The binder covers a mostly helical surface on a DUF4375 domain-containing protein from Stenotrophomonas. Aromatic side chains lie among asparagines and charged groups there, offering both greasy and polar footholds.

The target sequence: MQDQRYFAINALINDVYRGGLDAYFQNSAGGYIAEALAGLGEMQQLDVRDIVLAAQQLLFGNEAMEDHHAQRRLQIYRADGYLDDEVETALDALDGRFYALVDDGQLEELLKAYAERHRLYAAF

The starting design, an 86-residue minibinder: MKFSKRIVFYIVERIFRILRIYMRAASSASSSRDERREIYKAVLKEVLEDAAKRDDPDLKELSRELRPILDEDSDEIFEYLMRILR

The predicted pose of the binder on its target:
């Protein structure tokens, strides 16, 4: 449980760095959002958690997220492969807020402390 | 499970650390999504090459298993690692 939460948050951060919040939701890692949100809540990273929830609402609206990432791509993108302009603008703002919260290194240090506290690393 | 949690978390931690170094260097105002994607691929390649050079047969084997995923679909690296942990 703690190892799944730790790993899900790392995957979230990596995917958002790689391609933004839409990249996360349209990739396999997006299927672990429940674990990521639970871990962020446990670590008191509520601002980051709320950005992820806002992105989910923006991309899927009233639709339930499909389990398979290929189906989520169909929910997110138009047939031409692009986001709606208004969605893209709002998502870019959420990406910027995400980067601002993560770039100072505080979440990275909390993840490291979490892994040490729960002994997720093997000792050398 | 084919690989220990220690080996998986070593790779994950290395990816995260190196990725943050490159992305902080690139994330001053002008990084595009295409640039971020290329940085991510370079980070994964570097992590796997370094793992292959370690004197640890389990790291060498995991690197060999992950290399084709990097070449075909780097998005799947964390999904593969999550499946190992289950």
């Amino acid at each position: 449980m703690q190892d799944q939460r730790y790993f899900a948050i790392n995957a979230l951060i990596n995917d958002v760095y790689r391609g933004g919040l839409d990249a996360y939701f349209q990739n396999s890692a997006g299927g672990y959002i429940a674990e990521a949100l639970a871990g962020l809540g446990e670590m008191q990273q509520l601002d980051v958690r709320d950005i992820v929830l806002a992105a989910q609402q923006l991309l899927f609206g009233n639709e339930a997220m499909e389990d398979h990432h290929a189906q989520r791509r169909l929910q997110i993108y138009r047939a031409d492969g692009y986001l709606d302009d208004e969605v893209e603008t709002a998502l870019d703002a959420l990406d910027g807020r995400f980067y601002a919260l993560v770039d100072d290194g505080q979440l990275e240090e909390l993840l490291k402390a979490y892994a040490e506290r729960h002994r997720l690393y093997a000792a050398f | 499970m084919k690989f220990s949690k220690r080996i998986v978390f070593y790779i994950v931690e290395r990816i995260f650390r190196i990725l943050r170094i490159y992305m902080r260097a690139a994330s001053s105002a002008s990084s595009s999504r295409d640039e971020r994607r290329e940085i991510y691929k370079a980070v994964l390649k570097e992590v796997l090459e370094d793992a292959a050079k370690r004197d640890d047969p389990d790291l060498k084997e995991l690197s060999r298993e992950l290399r084709p995923i990097l070449d075909e679909d780097s998005d799947e690296i964390f999904e593969y690692l999550m499946r190992i942990l289950r």

Nothing here has been made or assayed; every structure and binding effect is computed. Each mutant is compared with the parent, the best design so far, and its substitutions carry forward only if it becomes the new parent. Substitutions always refer to the binder.

## Methionine at 33

What does R33M do to an arginine that hydrogen-bonds to the backbone of target Gly19 and forms salt bridges with target Asp22, Asp92 and Asp95? Predicted binding is essentially unchanged, and the parent stays. Methionine only rests against Gly19, but the pose shifts and binder Arg36 finds the backbone of target Tyr17, perhaps offsetting the loss.

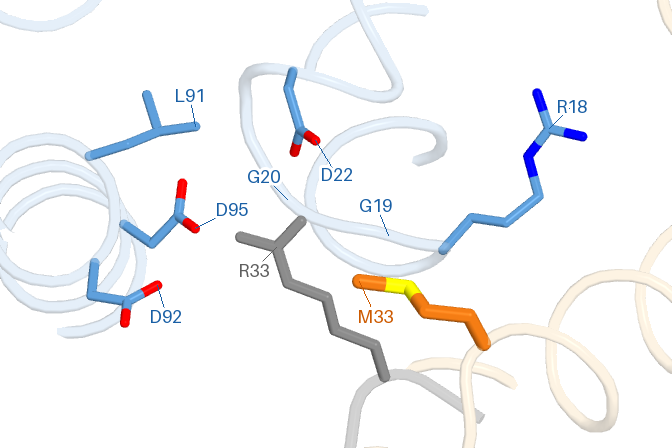
R33M near target Gly19, Asp22, Asp92 and Asp95, with the old side chain gray, the new one orange and target residues blue. In every panel, a dashed line is a polar contact in that particular model; the text counts only contacts that most of the models share.

## Leucine at 23

Binder Met23, on the first helix, lies against target Tyr17. How does M23L fare? It outperforms in silico and becomes the parent. In a shifted pose, leucine meets target Asn14 and Arg18. Its branched, less flexible side chain may fit more snugly against their stems.

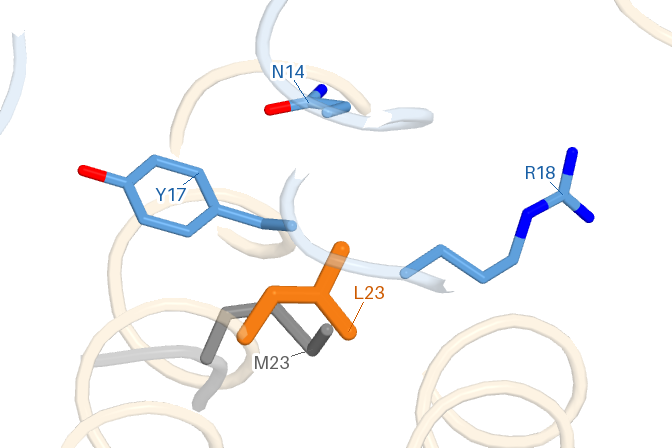
M23L with target Asn14, Tyr17 and Arg18, the old binder overlaid on the new pose.

## Positions 13 and 85

Binder Glu13 hydrogen-bonds to target Tyr6, while Leu85, on the binder's fourth helix, touches target Phe7. What happens with E13K/L85I? Predicted binding is reduced. The binder docks differently, with lysine at target Gly19, Asp92 and Asp95, and isoleucine making no lasting contact. Either substitution could be responsible.

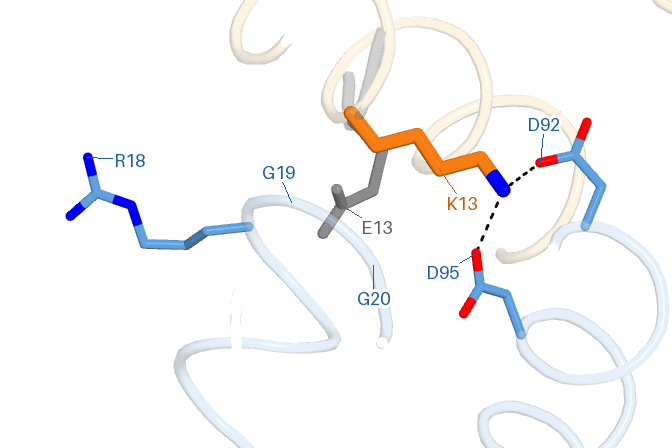
E13K with target Gly19, Asp92 and Asp95, the old binder overlaid on the new pose.

## Positions 23 and 37

Binder Leu23 and Arg37 both touch target Arg18, and the leucine also reaches target Asn14. What if L23V/R37S shortens both? The mutant underperforms in silico. Valine contacts target Tyr17 instead, and serine only grazes Arg18. Thinner packing around Arg18 may be the cause, though the two effects cannot be separated.

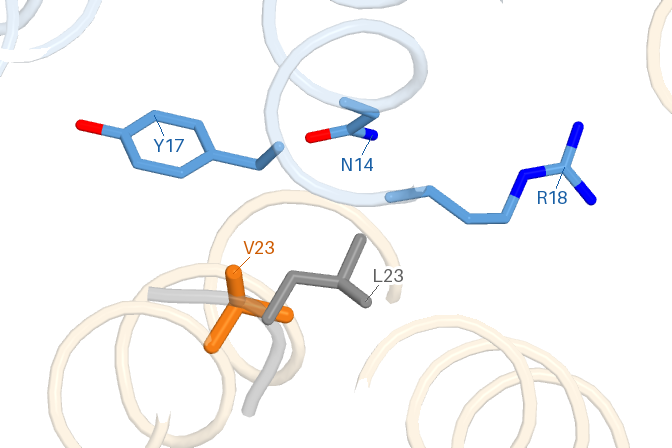
L23V beside target Asn14, Tyr17 and Arg18.

## Leucine at 9

Binder Phe9 nestles among target Tyr6, Phe7, Leu120 and Tyr121. How does F9L affect this cluster? It is predicted to be tolerated, and the parent is kept. The pose shifts, but leucine retains these partners and adds target Asp3, suggesting that hydrophobic bulk matters more than a ring.

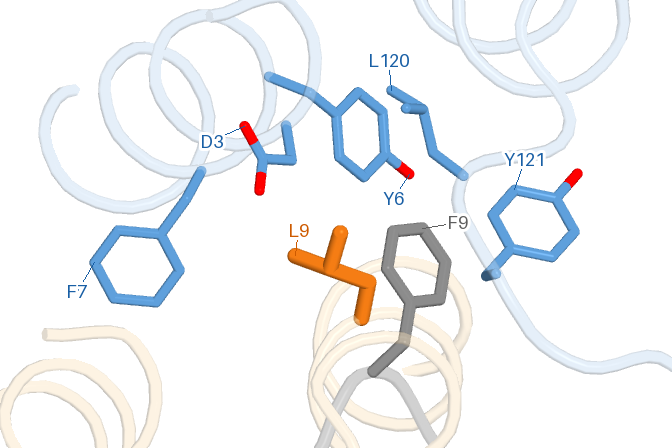
F9L among target Asp3, Tyr6, Phe7, Leu120 and Tyr121.

## Glutamine at 23

What comes of L23Q, which puts an amide where leucine meets target Asn14 and Arg18? Predicted binding is sharply reduced. No reliable pose emerges, so new contacts cannot be described. The position probably needs a nonpolar side chain despite its polar neighbors, since burying an amide without good hydrogen bonds is costly.

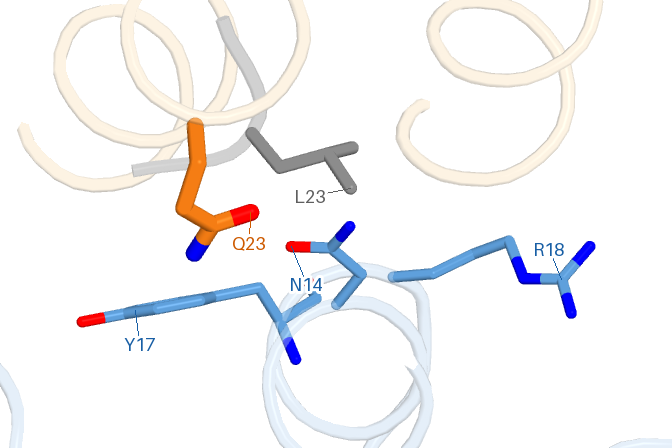
L23Q near target Asn14, Tyr17 and Arg18, the mutant overlaid on the parent's pose.

## Lysine at 13

What does E13K do alone, replacing the glutamate bonded to target Tyr6? It is predicted to be damaging. The binder again docks differently, its lysine touching target Gly19 and Gly20 and pairing with target Asp92 and Asp95. Charge reversal is thus enough to change the pose, and the new salt bridges apparently do not compensate.

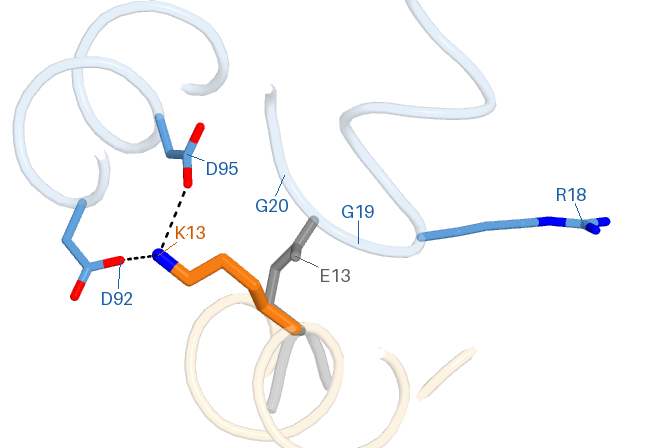
E13K with target Gly19, Gly20, Asp92 and Asp95, the old binder overlaid on the new pose.

## Aspartate at 79

On the binder's fourth helix, Glu79 leans on target Tyr32. Does E79D, one carbon shorter, make a difference? Predicted binding is improved, and this mutant is the new parent. Aspartate keeps the contact and adds a hydrogen bond to Tyr32, probably because its carboxylate is better placed. Nearby, binder Asp73 takes over Glu76's hydrogen bond to target His69.

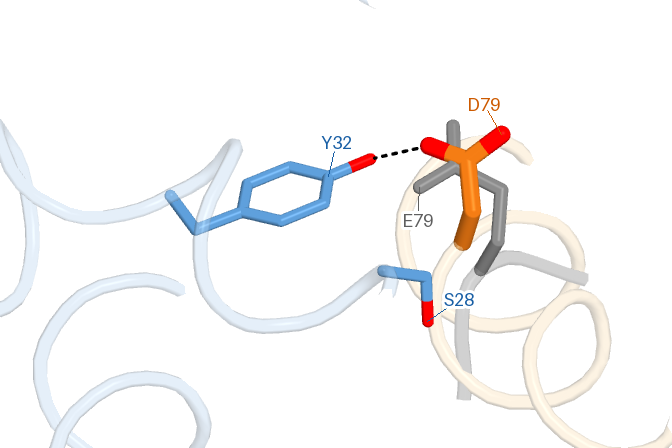
E79D beside target Ser28 and Tyr32.

## Positions 13 and 59

E13K/L59I changes the glutamate bonded to target Tyr6 and a third-helix leucine with no stable target contact. How does the pair behave? It underperforms badly in silico. Lysine again sits at target Asp92 and Asp95 in a different pose, while isoleucine stays off the interface. The contacts do not explain why this drop is steeper.

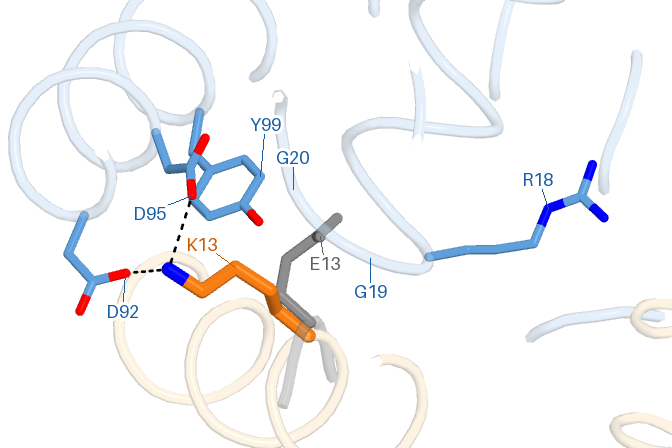
E13K with target Gly19, Gly20, Asp92 and Asp95, the old binder overlaid on the new pose.

## Tyrosine at 78

Binder Phe78 sits against target Phe7, Ala11, Ala29 and Tyr32. What does the added hydroxyl of F78Y bring? Predicted binding is reduced. Tyrosine hydrogen-bonds to target Asn14 but leaves Tyr32, and binder Arg20 loses hydrogen bonds to Asn14 and the backbone of target Asn10. The hydroxyl may be competing with the arginine.

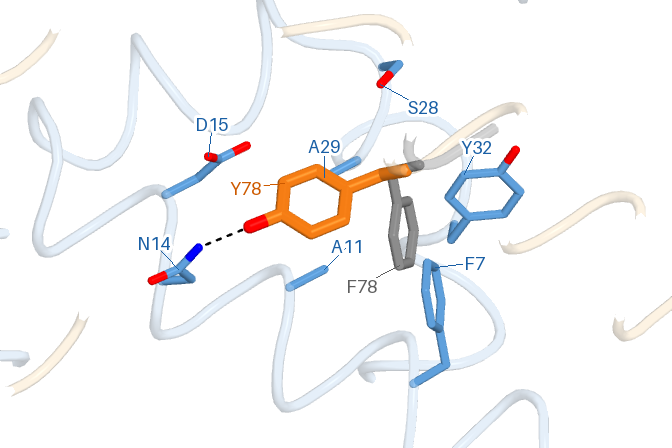
F78Y among target Phe7, Ala11, Asn14, Ala29 and Tyr32.

## Histidine at 54

Arg54, in a binder loop, has no persistent contact with the target. Does R54H matter? The mutant performs about as well in silico, so the parent remains. Histidine reaches Phe124, the target's last residue, but this peripheral contact seems to add little.

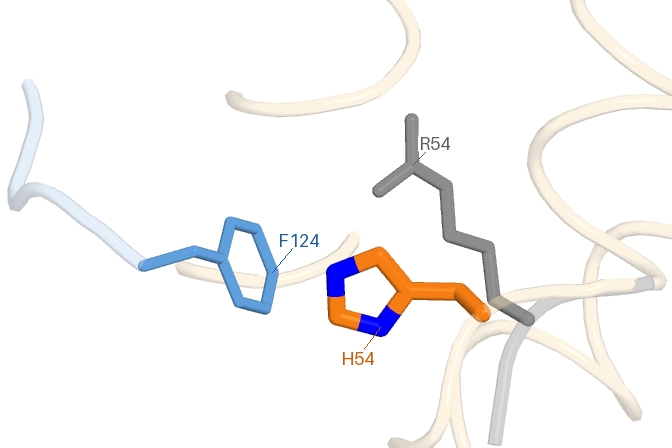
R54H beside target Phe124.

## Methionine at 23

With Asp79 now in the binder, what does L23M do to the position touching target Asn14 and Arg18? The reversion is predicted to be damaging. Methionine keeps Arg18 but trades Asn14 for target Tyr17, and binder Arg37 ends up near the like charges of target Arg18 and Arg73. Leucine's shape again appears the better fit.

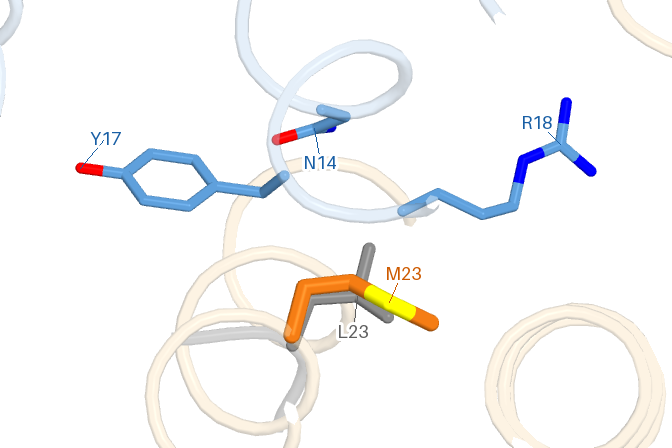
L23M beside target Asn14, Tyr17 and Arg18.

## Tyrosine at 83

Arg83, near the binder's C-terminus, only brushes target Tyr32. What is the effect of R83Y? It underperforms in silico. The new ring finds no regular partner, and the pose shifts, moving binder Phe16 off target Phe7, Asn10 and Ala11. Local contacts offer no clear reason for that shift.

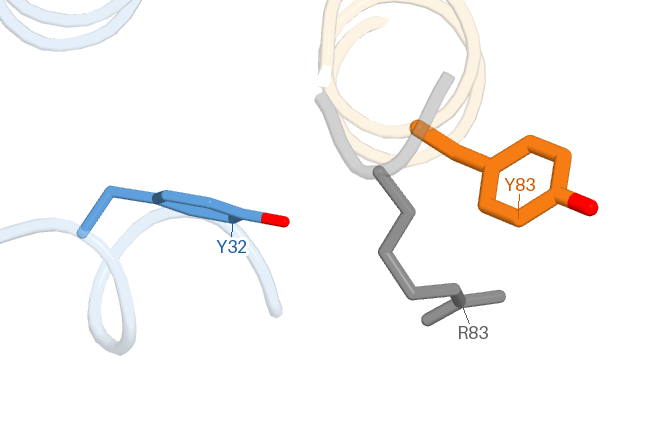
R83Y near target Tyr32.

## Positions 20 and 24

Binder Arg20 hydrogen-bonds to target Asn10 and Asn14, binder Arg24 does so to target Tyr17, and both form salt bridges with target Glu108. What follows from R20Y/R24Q? The pair is predicted to be severely damaging. In a shifted pose, tyrosine lies on target Gly105 and Glu108, and glutamine bonds to the backbone of target Asp103. Losing the charged network is the likely cause, though neither substitution is tested alone.

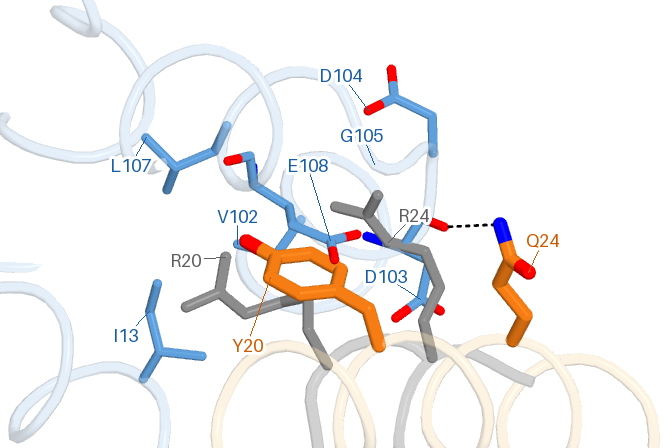
R20Y/R24Q near target Ile13, Asp103, Gly105 and Glu108, the old binder overlaid on the new pose.

## Asparagine at 76

Binder Glu76 hydrogen-bonds to target His68 and rests on target His69. How does the shorter, neutral side chain of E76N compare? Predicted binding is reduced. Asparagine hardly reaches His69, and binder Asp73 loses its bond to that histidine too. This loop seems to want glutamate's length, its charge, or both.

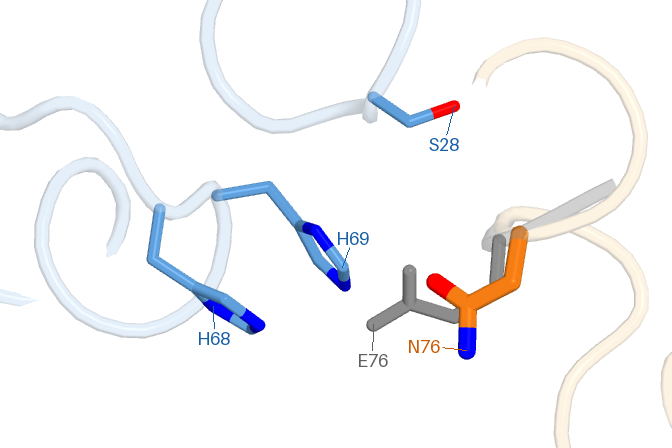
E76N near target Ser28, His68 and His69.

## Positions 27 and 30

Binder Ser27, on the first helix, just skims target Tyr17, and Ser30 in the following loop has no steady partner. What does S27H/S30G achieve? It is predicted to be advantageous and becomes the parent. Histidine settles against target Tyr17 and Tyr99, while glycine stays clear of the target. Ring packing is a plausible reason, but glycine could also ease the turn.

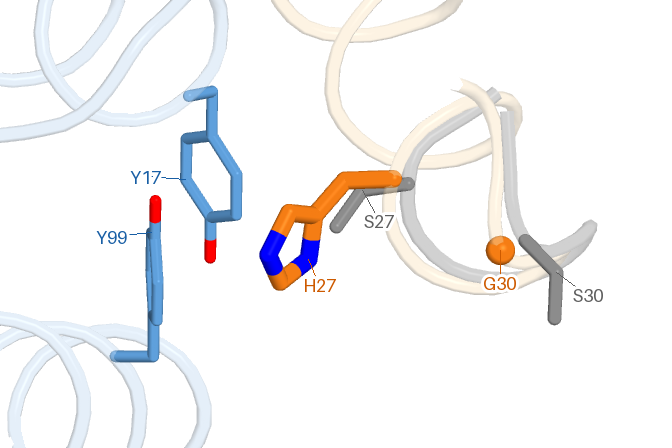
S27H/S30G with target Tyr17 and Tyr99.

## Lysine at 24

Binder Arg24 hydrogen-bonds to target Tyr17 and pairs with target Asp103 and Glu108. How does R24K compare? Predicted binding is about the same, so arginine is retained. Lysine lacks the salt bridges but touches Tyr17 and Asp103, bonding to the latter's backbone. Those particular ion pairs appear dispensable.

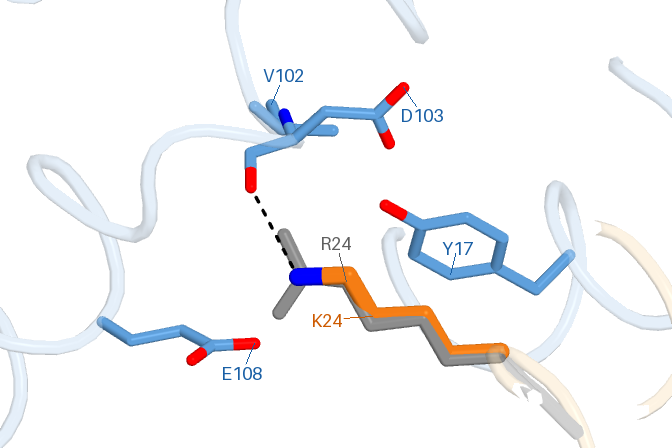
R24K among target Tyr17, Val102, Asp103 and Glu108.

## Positions 6 and 16

Binder Arg6 grazes target Ala123 and Phe124, while binder Phe16 presses on target Phe7, Asn10 and Ala11. What happens when R6A/F16V shrinks both? Predicted binding is greatly improved, making this the parent. Alanine tucks against Phe124, and valine keeps Phe7 and Asn10. Binder Glu13 now touches Phe7, and the backbone of binder Arg20 bonds to target Asn14. Less bulk may let the first helix seat better, though neither substitution can be credited separately.

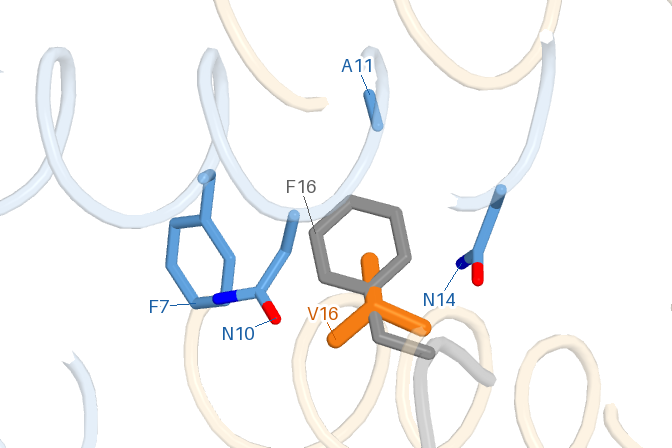
F16V among target Phe7, Asn10, Ala11 and Asn14.

## Position 24 revisited

In this parent, Arg24 touches target Tyr17 and bonds to the backbone of target Asp103. What does R24K do here? It is predicted to be tolerated, with no clear gain, and is not adopted. Lysine keeps Tyr17 and forms a salt bridge with target Glu108, so either basic residue seems able to find a partner.

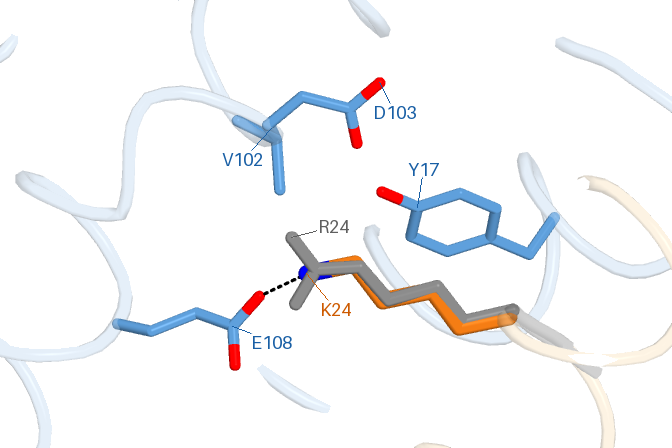
R24K with target Tyr17, Val102, Asp103 and Glu108.

## What this target wants

The best design carries R6A/F16V/M23L/S27H/S30G/E79D. It far outperforms the starting design in silico, and its interface is modelled with confidence.

Its sequence: MKFSKAIVFYIVERIVRILRIYLRAAHSAGSSRDERREIYKAVLKEVLEDAAKRDDPDLKELSRELRPILDEDSDEIFDYLMRILR

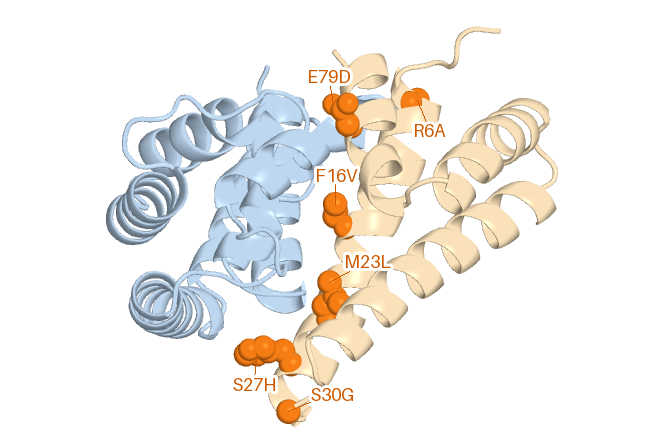
The final complex, with the target pale blue, the binder pale orange and side chains that differ from the start as orange spheres.

The predictions favor a hydrophobic cover over target Phe7, supplied by binder Phe9, Val12, Val16, Phe78, Met82 and Leu85. Leucine also serves at 9, and small residues at 6 and 16 do well together. At 23, against target Asn14 and Arg18, leucine is preferred. Histidine at 27, introduced with glycine at 30, extends the interface to target Tyr17 and Tyr99.

Around this core, the models favor well-placed charged groups on the binder: Glu13 for target Tyr6 and Tyr121, Arg20 for target Asn10, Asn14 and Glu108, Glu76 for target His68 and His69, and Asp79 for target Tyr32. Position 24 accepts arginine or lysine, and the salt bridges at 33 look optional.

The predictions argue against lysine at 13, glutamine or methionine at 23, asparagine at 76, tyrosine at 78 or 83, and removing the positive charges at 20 and 24 together. A new hydrogen bond or salt bridge is best avoided if it displaces contacts that already hold the pose.